Mutating an antibody Fv against the CymR transcriptional regulator

The most distinctive residue of this site on the HTH-type transcriptional regulator CymR was an arginine in the loop just beyond a helix. Both chains of the starting Fv met it, the heavy chain (HC) with a glutamate and a glutamine, and the light chain (LC) with tyrosines.

Target sequence: MTVSAKCYYALRAIYALSEHPGPAPMKANEIAERQHIPIKFLEAILSQLKGGGFVNSRRGAEGGYRLARQPEELTVGQIIRFIDGPVAPVDCVSQSRPKPCEYPGQCPFFGFWGRVRQAIADVVDETTFADMIAENRNPGYPYVADWTI

Starting Fv: VH: EVQLVESGGGLVQPGGSLRLSCAASGFTFKKHAMNWVRQAPGKGLEWVGEIRSRLKLYTTHYAESVKGRFTISRDDSKNSLYLQMNSLKTEDTAVYYCARQGLYYNKDGRLLTGLDPWGQGTTVTVSS VL: DIVMTQTPLSLSVTPGQPASISCKSSQSLVGRYGRTYLNWVLQKPGQSPQRLIYEVSNRFSGVPDRFSGSGSGTDFTLKISRVEAEDVGVYYCMQSYNLYTFGQGTKLEIK

Co-folded model of the target and the binder:
Amino acid sequence: MTVSAKCYYALRAIYALSEHPGPAPMKANEIAERQHIPIKFLEAILSQLKGGGFVNSRRGAEGGYRLARQPEELTVGQIIRFIDGPVAPVDCVSQSRPKPCEYPGQCPFFGFWGRVRQAIADVVDETTFADMIAENRNPGYPYVADWTI
Amino acid sequence: EVQLVESGGGLVQPGGSLRLSCAASGFTFKKHAMNWVRQAPGKGLEWVGEIRSRLKLYTTHYAESVKGRFTISRDDSKNSLYLQMNSLKTEDTAVYYCARQGLYYNKDGRLLTGLDPWGQGTTVTVSS
Amino acid sequence: DIVMTQTPLSLSVTPGQPASISCKSSQSLVGRYGRTYLNWVLQKPGQSPQRLIYEVSNRFSGVPDRFSGSGSGTDFTLKISRVEAEDVGVYYCMQSYNLYTFGQGTKLEIK
């Protein structure tokens, strides 16, 4: 499984919105600036995320974007599956888009790939955006602080 | 009913070793960074070190005064935090607290972090 | 390392009177998105430290509104509008910009 550039930018957009205190919506250019997302890609991604029920938008001078769900109930796995599809390393172990194994009963790797898929799913489905924010006390910390400790 | 309970303190000679434990309950331990803070008799608080959650790959950081001598570890299956103290010095004499990096929402819905709760502390005395 | 300097180190106050504690950092505590990583912690006599204020001015749940925090950049102040007997203890400022560093503490006593 490889996370696409689109999916990575979607994760970063959701992270920016999760950090945003509100109640005012966040403008697309602010999301792009905070998370270093090319604005053209971001607008398409936000439109798709709105279609999936992950963000809401408001028009006008006071408009912008807000999360449609709480950060503590929004998982990394939900975004990955919405944007990129299944988290399974091979199709025959996919839980969300199952595809029959070409070698039923004869594949020596079926159980192995199933365990790999489960390990990925456990991580992405247990990790919320609230967890990400909590572990990122100062977003600039790794670039500024690590050399001064 | 969030609780942190330290144990393992005692009297040890300079150059000795001691291992402290912190038992956690009432919250999802594996999702939180954990810290050790100490307080020498009659003195202020001194941060000792941290261990991050699995999300940050259990990365550790230490105060300069203990770097190379102390090791922080955790066992998420046992909800336990540990402090291994080696090459102890008399200036390591203190009450040792464990503290959780907690999560807070302010009135505006902003998610913030800080040290909460703190345990009751365990006393380490380094004396010949 | 970020050095946190508190003044005064000891404060004796008549009940009902205000108290003010200063905290200065050796560098700005403002992160790249404008958040300021300055916190206040209280240790009452014979007790473990407890949370008081986060991000300069935000009180933790259960902290009375007579406690207020202010400041910017490197200079911060904790005020107690009317000191009560239960407010005795040692007050620490704490930076959370780069790991954690405490000030020396300010002991608050009742006259």
């Amino acid at each position: 499984m490889t996370v696409s550039a689109k999916c990575y930018y979607a994760l970063r957009a959701i992270y920016a919105l999760s950090e945003h205190p509100g109640p005012a919506p966040m403008k697309a250019n602010e999301i792009a600036e905070r998370q270093h997302i090319p604005i053209k890609f971001l607008e398409a991604i936000l439109s798709q995320l709105k279609g999936g029920g992950f963000v809401n938008s408001r028009r006008g001078a006071e408009g912008g974007y807000r999360l449609a769900r709480q950060p503590e109930e929004l998982t990394v796995g939900q975004i990955i599956r919405f944007i990129d599809g299944p988290v399974a390393p091979v199709d025959c172990v996919s839980q969300s888009r199952p595809k029959p194994c070409e070698y039923p009963g004869q594949c020596p790797f079926f159980g192995f790939w199933g365990r790999v898929r489960q390990a990925i799913a456990d991580v992405v489905d247990e990790t919320t955006f609230a967890d990400m924010i909590a572990e990122n006390r100062n977003p600039g910390y790794p670039y500024v602080a690590d050399w001064t400790i | 009913e969030v609780q942190l309970v330290e144990s393992g303190g005692g009297l040890v000679q300079p150059g000795g070793s001691l291992r402290l434990s912190c038992a956690a309950s009432g919250f999802t331990f594996k999702k939180h960074a954990m810290n050790w803070v100490r307080q020498a008799p009659g003195k202020g608080l001194e941060w000792v070190g941290e261990i991050r959650s699995r999300l940050k790959l259990y990365t550790t950081h230490y105060a300069e005064s203990v770097k190379g001598r102390f090791t922080i570890s955790r066992d998420d299956s046992k909800n336990s935090l540990y402090l291994q103290m080696n090459s102890l010095k008399t200036e390591d004499t203190a009450v040792y607290y464990c503290a959780r990096q907690g999560l807070y929402y302010n009135k505006d819905g902003r998610l913030l972090t800080g040290l909460d709760p703190w345990g009751q502390g365990t006393t380490v005395t380094v004396s010949s | 390392d970020i050095v946190m300097t508190q003044t005064p180190l000891s404060l004796s106050v008549t009940p009902g009177q205000p108290a003010s504690i200063s905290c200065k950092s050796s560098q700005s505590l403002v992160g790249r998105y404008g958040r300021t990583y300055l916190n206040w912690v209280l240790q009452k006599p014979g007790q473990s430290p407890q949370r008081l204020i986060y991000e300069v001015s935000n009180r933790f749940s259960g902290v009375p509104d007579r406690f207020s925090g202010s400041g910017s950049g490197t200079d911060f102040t904790l005020k107690i509008s009317r000191v009560e007997a239960e407010d005795v203890g040692v007050y620490y400022c704490m930076q959370s910009y780069n790991l954690y560093t405490f000030g020396q503490g300010t002991k608050l006593e009742i006259k």

All structures and outcomes here were predicted by a model, and none was measured in an experiment. Numbering is sequential along each chain, not by an antibody scheme. Binder residues carry HC or LC, and unprefixed residues belong to CymR.

That arginine, R137, formed a salt bridge with HC E50. The acidic residues E126, D131 and E135 paired with HC K30, HC K31 and HC R52, respectively, while CDR-H3 lay against A130, I133 and A134. Each round mutated the incumbent, meaning the best design so far, and was compared with it.

1. HC L55→K, in CDR-H2, made a far poorer predicted binder. The leucine had rested against D131, M132 and E135, whereas the mutant could not be placed reliably on the target. Lysine might seem a natural partner for those acids, but the position probably needed nonpolar packing more than another charge.

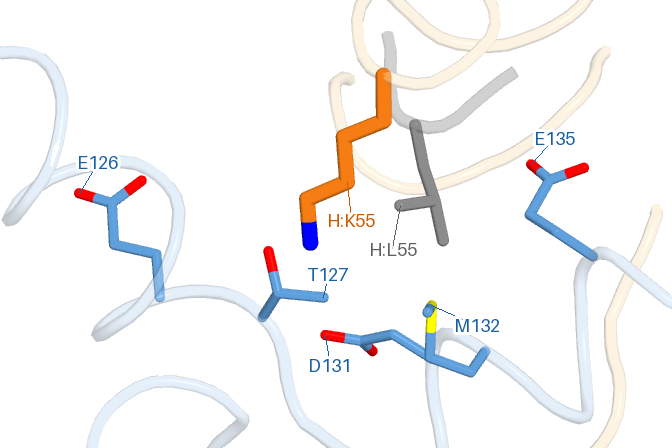
HC L55→K overlaid on the incumbent's pose near D131, M132 and E135, with the old side chain gray, the new one orange and target residues blue. The close-ups each come from a single predicted structure, whose polar contacts are dashed; the text follows the consensus of the predictions, so the two can differ.

2. LC R32→S, in CDR-L1, left predicted binding about the same. The arginine had only grazed H36 and the N138 to G140 stretch, and serine made no lasting contact, so there was apparently little to lose. Elsewhere the HC gained some contacts and the LC lost some. The starting design stayed the incumbent.

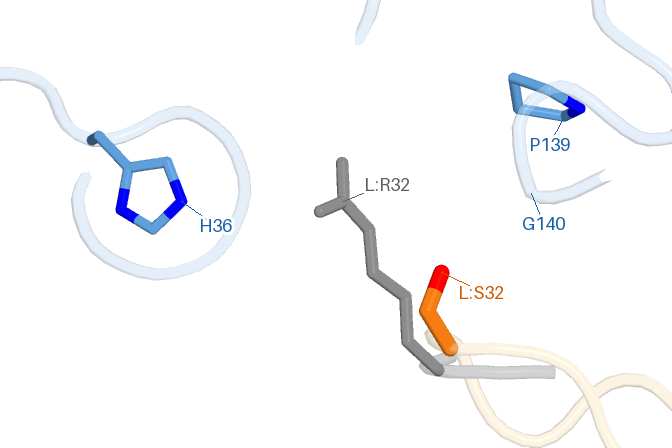
LC R32→S beside target H36, P139 and G140.

3. Pairing HC K31→L in CDR-H1 with LC L99→V in CDR-L3 gave a much poorer predicted binder, with no dependable pose. The lysine had formed a salt bridge with D131 and a hydrogen bond to the E126 backbone, neither of which a leucine side chain can supply. LC L99 had packed against Y141. The lost polar contacts were a plausible cause, but this round did not separate the mutations.

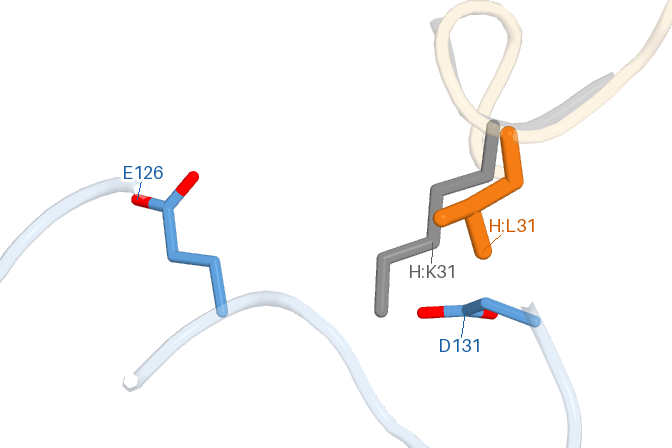
HC K31→L superimposed on the incumbent's pose, with target E126 and D131.

4. With LC L99→P, the Fv was neither a better nor a poorer predicted binder. Proline gave up the packing against Y141 and only brushed R137, and backbone hydrogen bonds from HC S53 to E135 and LC Y97 to N138 disappeared. The leucine therefore seemed dispensable in this pose, though the mutation was not kept.

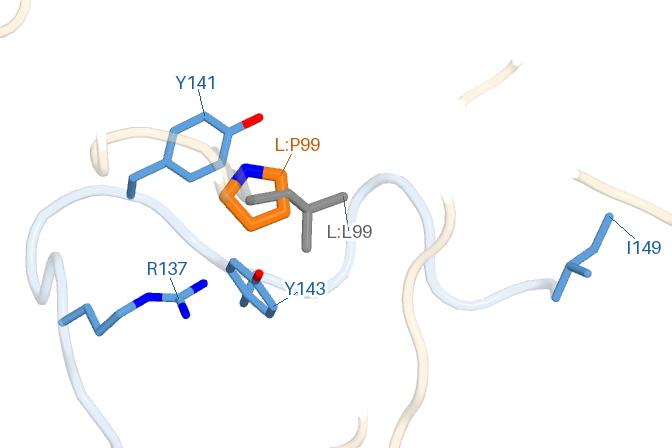
LC L99→P with target R137, Y141 and Y143.

5. A poorer predicted binder came from LC Y97→R in CDR-L3. The tyrosine had lain against N138 and hydrogen-bonded to it through its own backbone, while arginine scarcely reached N138 or G140. Packing also rearranged elsewhere. The ring may have helped position the loop, which is how even a backbone bond can depend on a side chain.

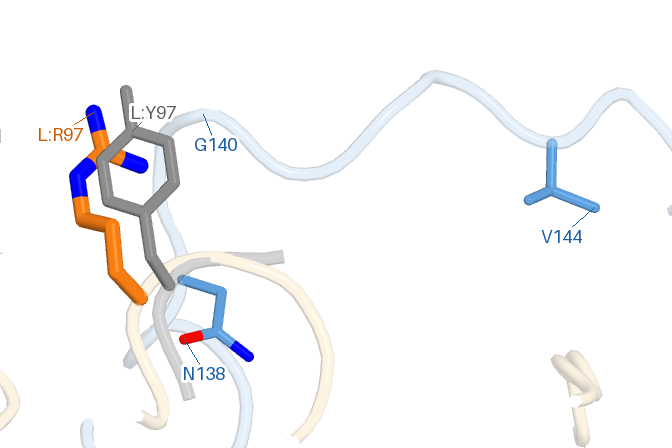
LC Y97→R near target N138, G140 and V144.

6. HC R110→F and HC T113→D, both in CDR-H3, together yielded a poorer predicted binder. The original residues had packed against P21 and A134, respectively, and the mutant had no trustworthy pose. Pressing a carboxylate against alanine could carry a desolvation cost, but neither mutation was tested alone.

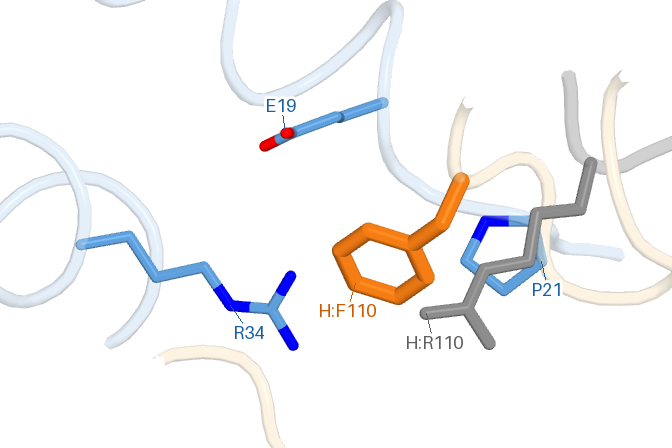
HC R110→F laid onto the incumbent's pose near target E19, P21 and R34.

7. HC Y105→R, in CDR-H3, produced a better predicted binder and became the incumbent. Tyrosine had packed against E72 and hydrogen-bonded to it. Arginine instead formed a salt bridge with E72 and a hydrogen bond to Q70. Its long, positively charged side chain likely suited an acid with a polar neighbour, and it was carried forward.

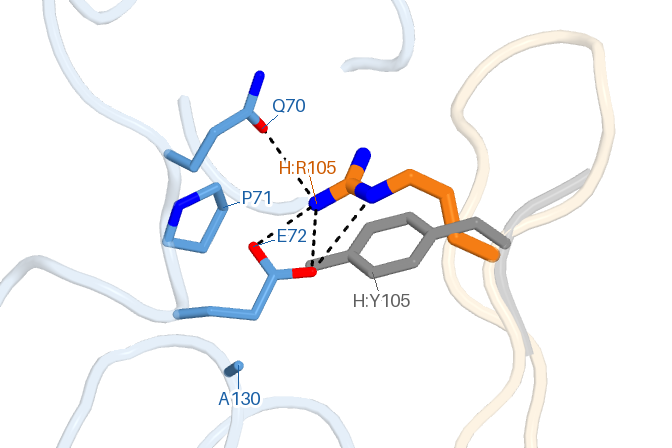
HC Y105→R with target Q70, P71 and E72.

8. HC K31→V was a poorer predicted binder than the new incumbent. Valine still touched D131 but lost the salt bridge to it and the hydrogen bond to the E126 backbone. New contacts from HC R54 and HC L55 to T127 did not compensate, suggesting that the lysine's charged tip mattered more than packing alone.

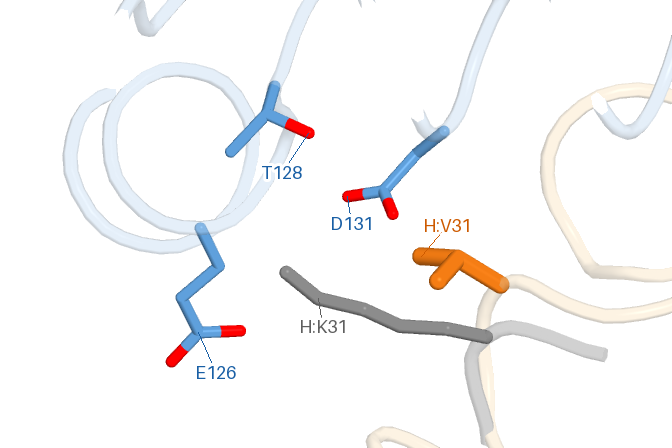
HC K31→V beside target E126, T128 and D131.

9. Combining HC R105→Q with LC Y97→L resulted in a poorer predicted binder. Neutral glutamine lost the E72 salt bridge and merely skimmed Q70. LC Y97, which in this incumbent packed against Y141 and bonded through its backbone to N138, gave way to a leucine that hardly met N138. Either loss could have contributed.

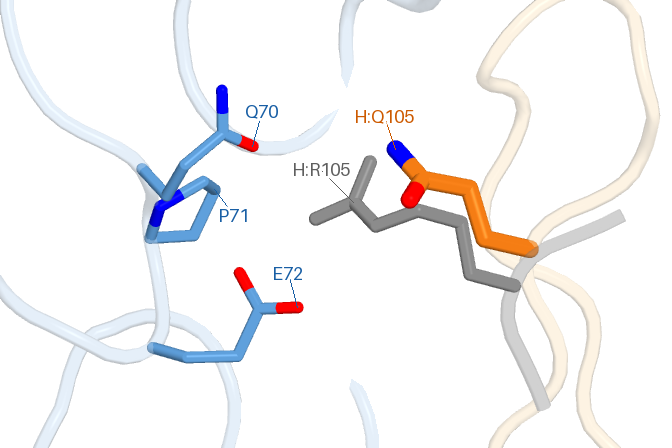
HC R105→Q alongside target Q70, P71 and E72.

10. The variant carrying HC L55→S and HC L111→F came out a poorer predicted binder. Serine lost the leucine's packing on M132 and E135, retaining only a faint touch on the latter. In CDR-H3, phenylalanine kept the contacts with P71 and I133 and added E72 and A130. The serine looked the likelier liability, although broader contact did not prove that the phenylalanine helped.

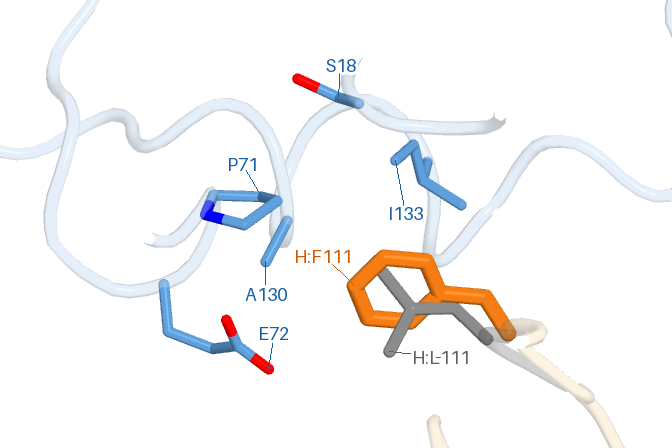
HC L111→F among target P71, E72, A130 and I133.

11. HC L111→K turned the incumbent into a far poorer predicted binder. The leucine had sat against P71 and I133, and no convincing complex emerged with lysine. Both target side chains are nonpolar, so the likely problem was a charge placed where it would have to shed water.

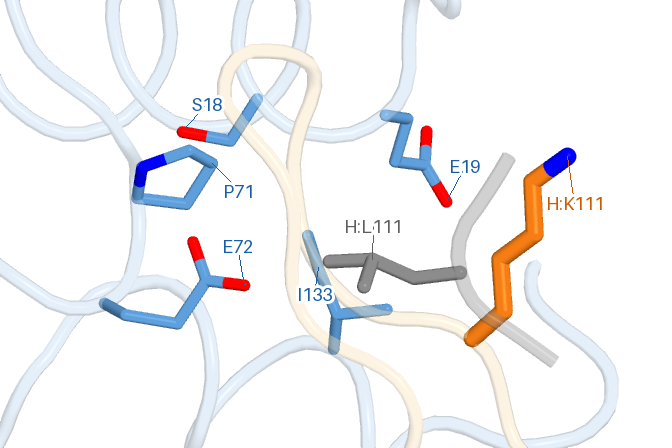
HC L111→K overlaid on the incumbent's pose, with target E19, P71, E72 and I133.

12. HC L55→F gave a poorer predicted binder. The ring packed against T127, D131 and E135 but lost the leucine's contact with M132, while framework residue HC H61 picked up Y143. Taken with the lysine and serine variants, this suggested that leucine's particular fit against M132 mattered, beyond simply being hydrophobic.

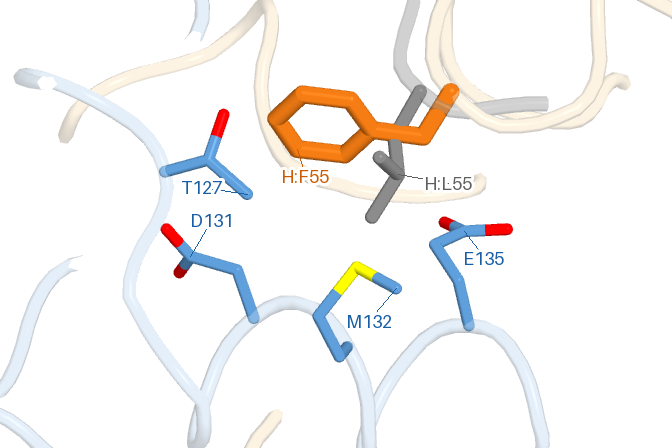
HC L55→F with target T127, D131, M132 and E135.

13. LC Y37→Q, in CDR-L1, made a comparable predicted binder and was not adopted. Tyrosine had packed against R137 and N138 and bonded to the R137 backbone, whereas glutamine held no consistent contact. The pose shifted, LC Y100 left R137, and LC Y33 traded its hydrogen bond to R34 for one to E19. New contact with E19 may have offset the losses.

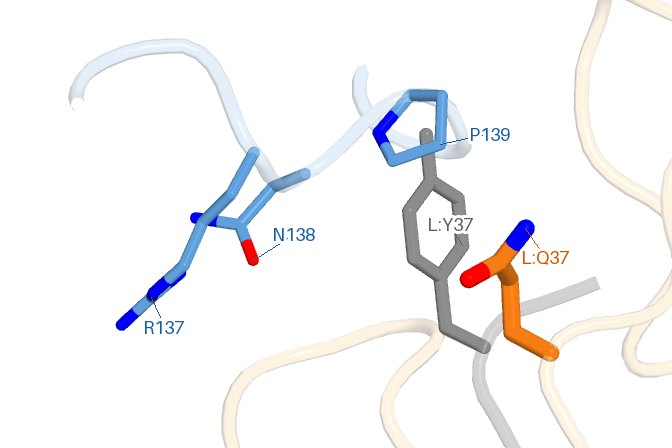
LC Y37→Q near target R137, N138 and P139.

14. Predicted binding was essentially unchanged by LC Y37→S, so the incumbent stood. Serine also lost the tyrosine's contacts, and the pose moved. HC Q101 and LC Y100 let go of R137, LC R35 approached it despite their like charges, and HC R52 bonded to the N138 backbone. These contacts did not readily explain the tolerance.

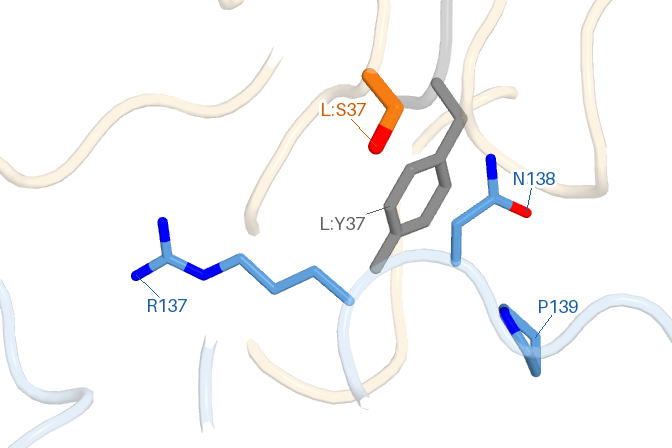
LC Y37→S beside target R137, N138 and P139.

15. HC H32→R, in CDR-H1, was about as good a predicted binder as the incumbent, which stayed. Histidine had been at the fringe of E135, and arginine only grazed A134 and E135. No salt bridge formed, so merely adding a positive charge near an acid apparently achieved little.

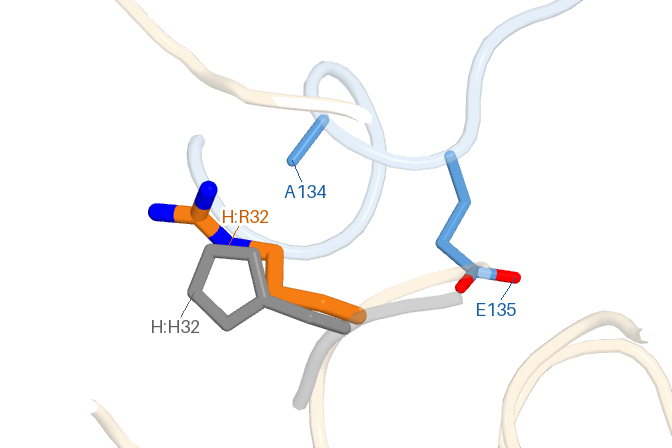
HC H32→R with target A134 and E135.

16. Together, HC G109→H in CDR-H3 and LC Y37→K made a poorer predicted binder. Histidine brushed P21, as glycine had, and also G22, while lysine kept none of the tyrosine's contacts. Since losing that tyrosine had been tolerated, the cause might have been a positive charge near R137 or the loss of glycine's backbone freedom. The contacts did not settle it.

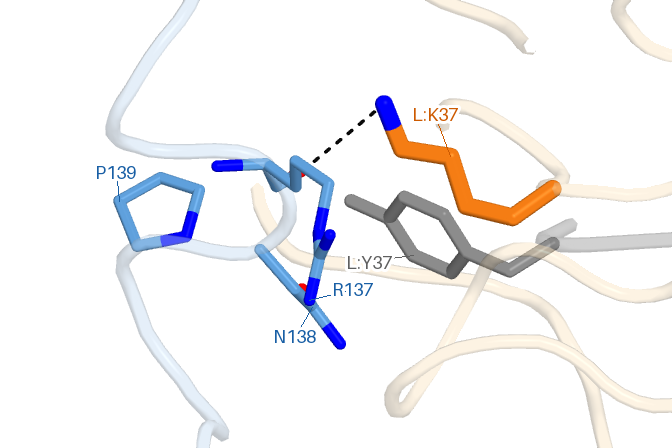
LC Y37→K next to target R137, N138 and P139.

17. HC Q101→F in CDR-H3, with LC R32→D, gave a far better predicted binder, and both were kept. Phenylalanine still packed against R137 but gave up the glutamine's hydrogen bonds to it and to the A134 backbone. LC R32 had rested on G140, whereas aspartate only skimmed N136. The pose shifted: HC R52 gained packing on E135 and R137 and a bond to the P139 backbone, while LC Y33 and LC Y37 lost their bonds to the R34 and R137 backbones. An aromatic face can suit arginine, and a less positive CDR-L1 may have eased the shift, but neither mutation could be credited alone.

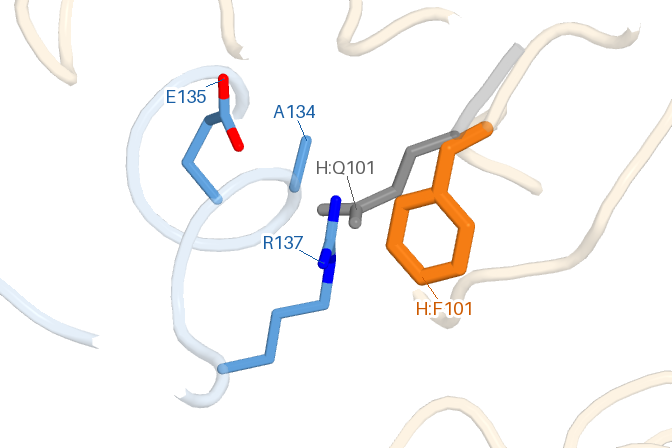
HC Q101→F with target A134, E135 and R137.

The best design overall carried HC Q101→F, HC Y105→R and LC R32→D. It was a far better predicted binder than the start, with a confidently modelled interface.

Final Fv: VH: EVQLVESGGGLVQPGGSLRLSCAASGFTFKKHAMNWVRQAPGKGLEWVGEIRSRLKLYTTHYAESVKGRFTISRDDSKNSLYLQMNSLKTEDTAVYYCARFGLYRNKDGRLLTGLDPWGQGTTVTVSS VL: DIVMTQTPLSLSVTPGQPASISCKSSQSLVGDYGRTYLNWVLQKPGQSPQRLIYEVSNRFSGVPDRFSGSGSGTDFTLKISRVEAEDVGVYYCMQSYNLYTFGQGTKLEIK

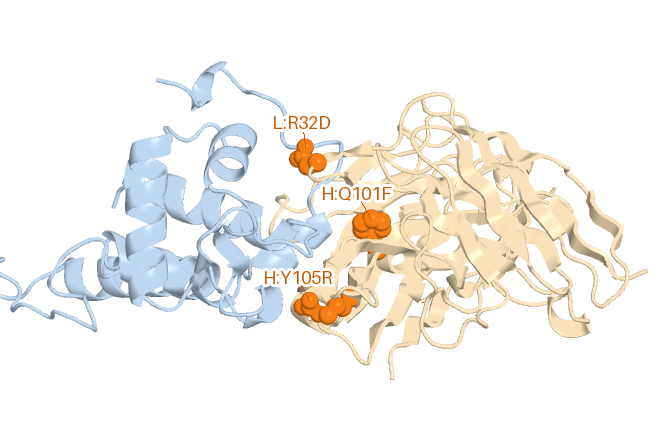
The final complex, with CymR pale blue, the Fv pale orange and the side chains that differ from the start as orange spheres.

Against this target, the predictions favored positive side chains that actually reached its acids. The evidence was clearest for lysine at HC 31 against D131 and arginine at HC 105 against E72 and Q70. HC K30 and HC R52 also paired with E126 and E135 in the final model, though they were never varied.

Around R137, the favored design combined an acid, HC E50, with the aromatic rings of HC F101, LC Y37 and LC Y100, although the phenylalanine was only tested alongside LC D32. Tyrosine at LC 97 was preferred beside N138. There was more freedom at HC 32, LC 32, LC 37 and LC 99, at least before the last change of pose.

For the nonpolar patches, the predictions favored leucine at HC 55 against M132 and a hydrophobic side chain at HC 111 against P71 and I133. The things to avoid were lysine at either position, however acidic the surroundings, a bulky ring at HC 55, and a nonpolar replacement for the salt-bridging lysine at HC 31.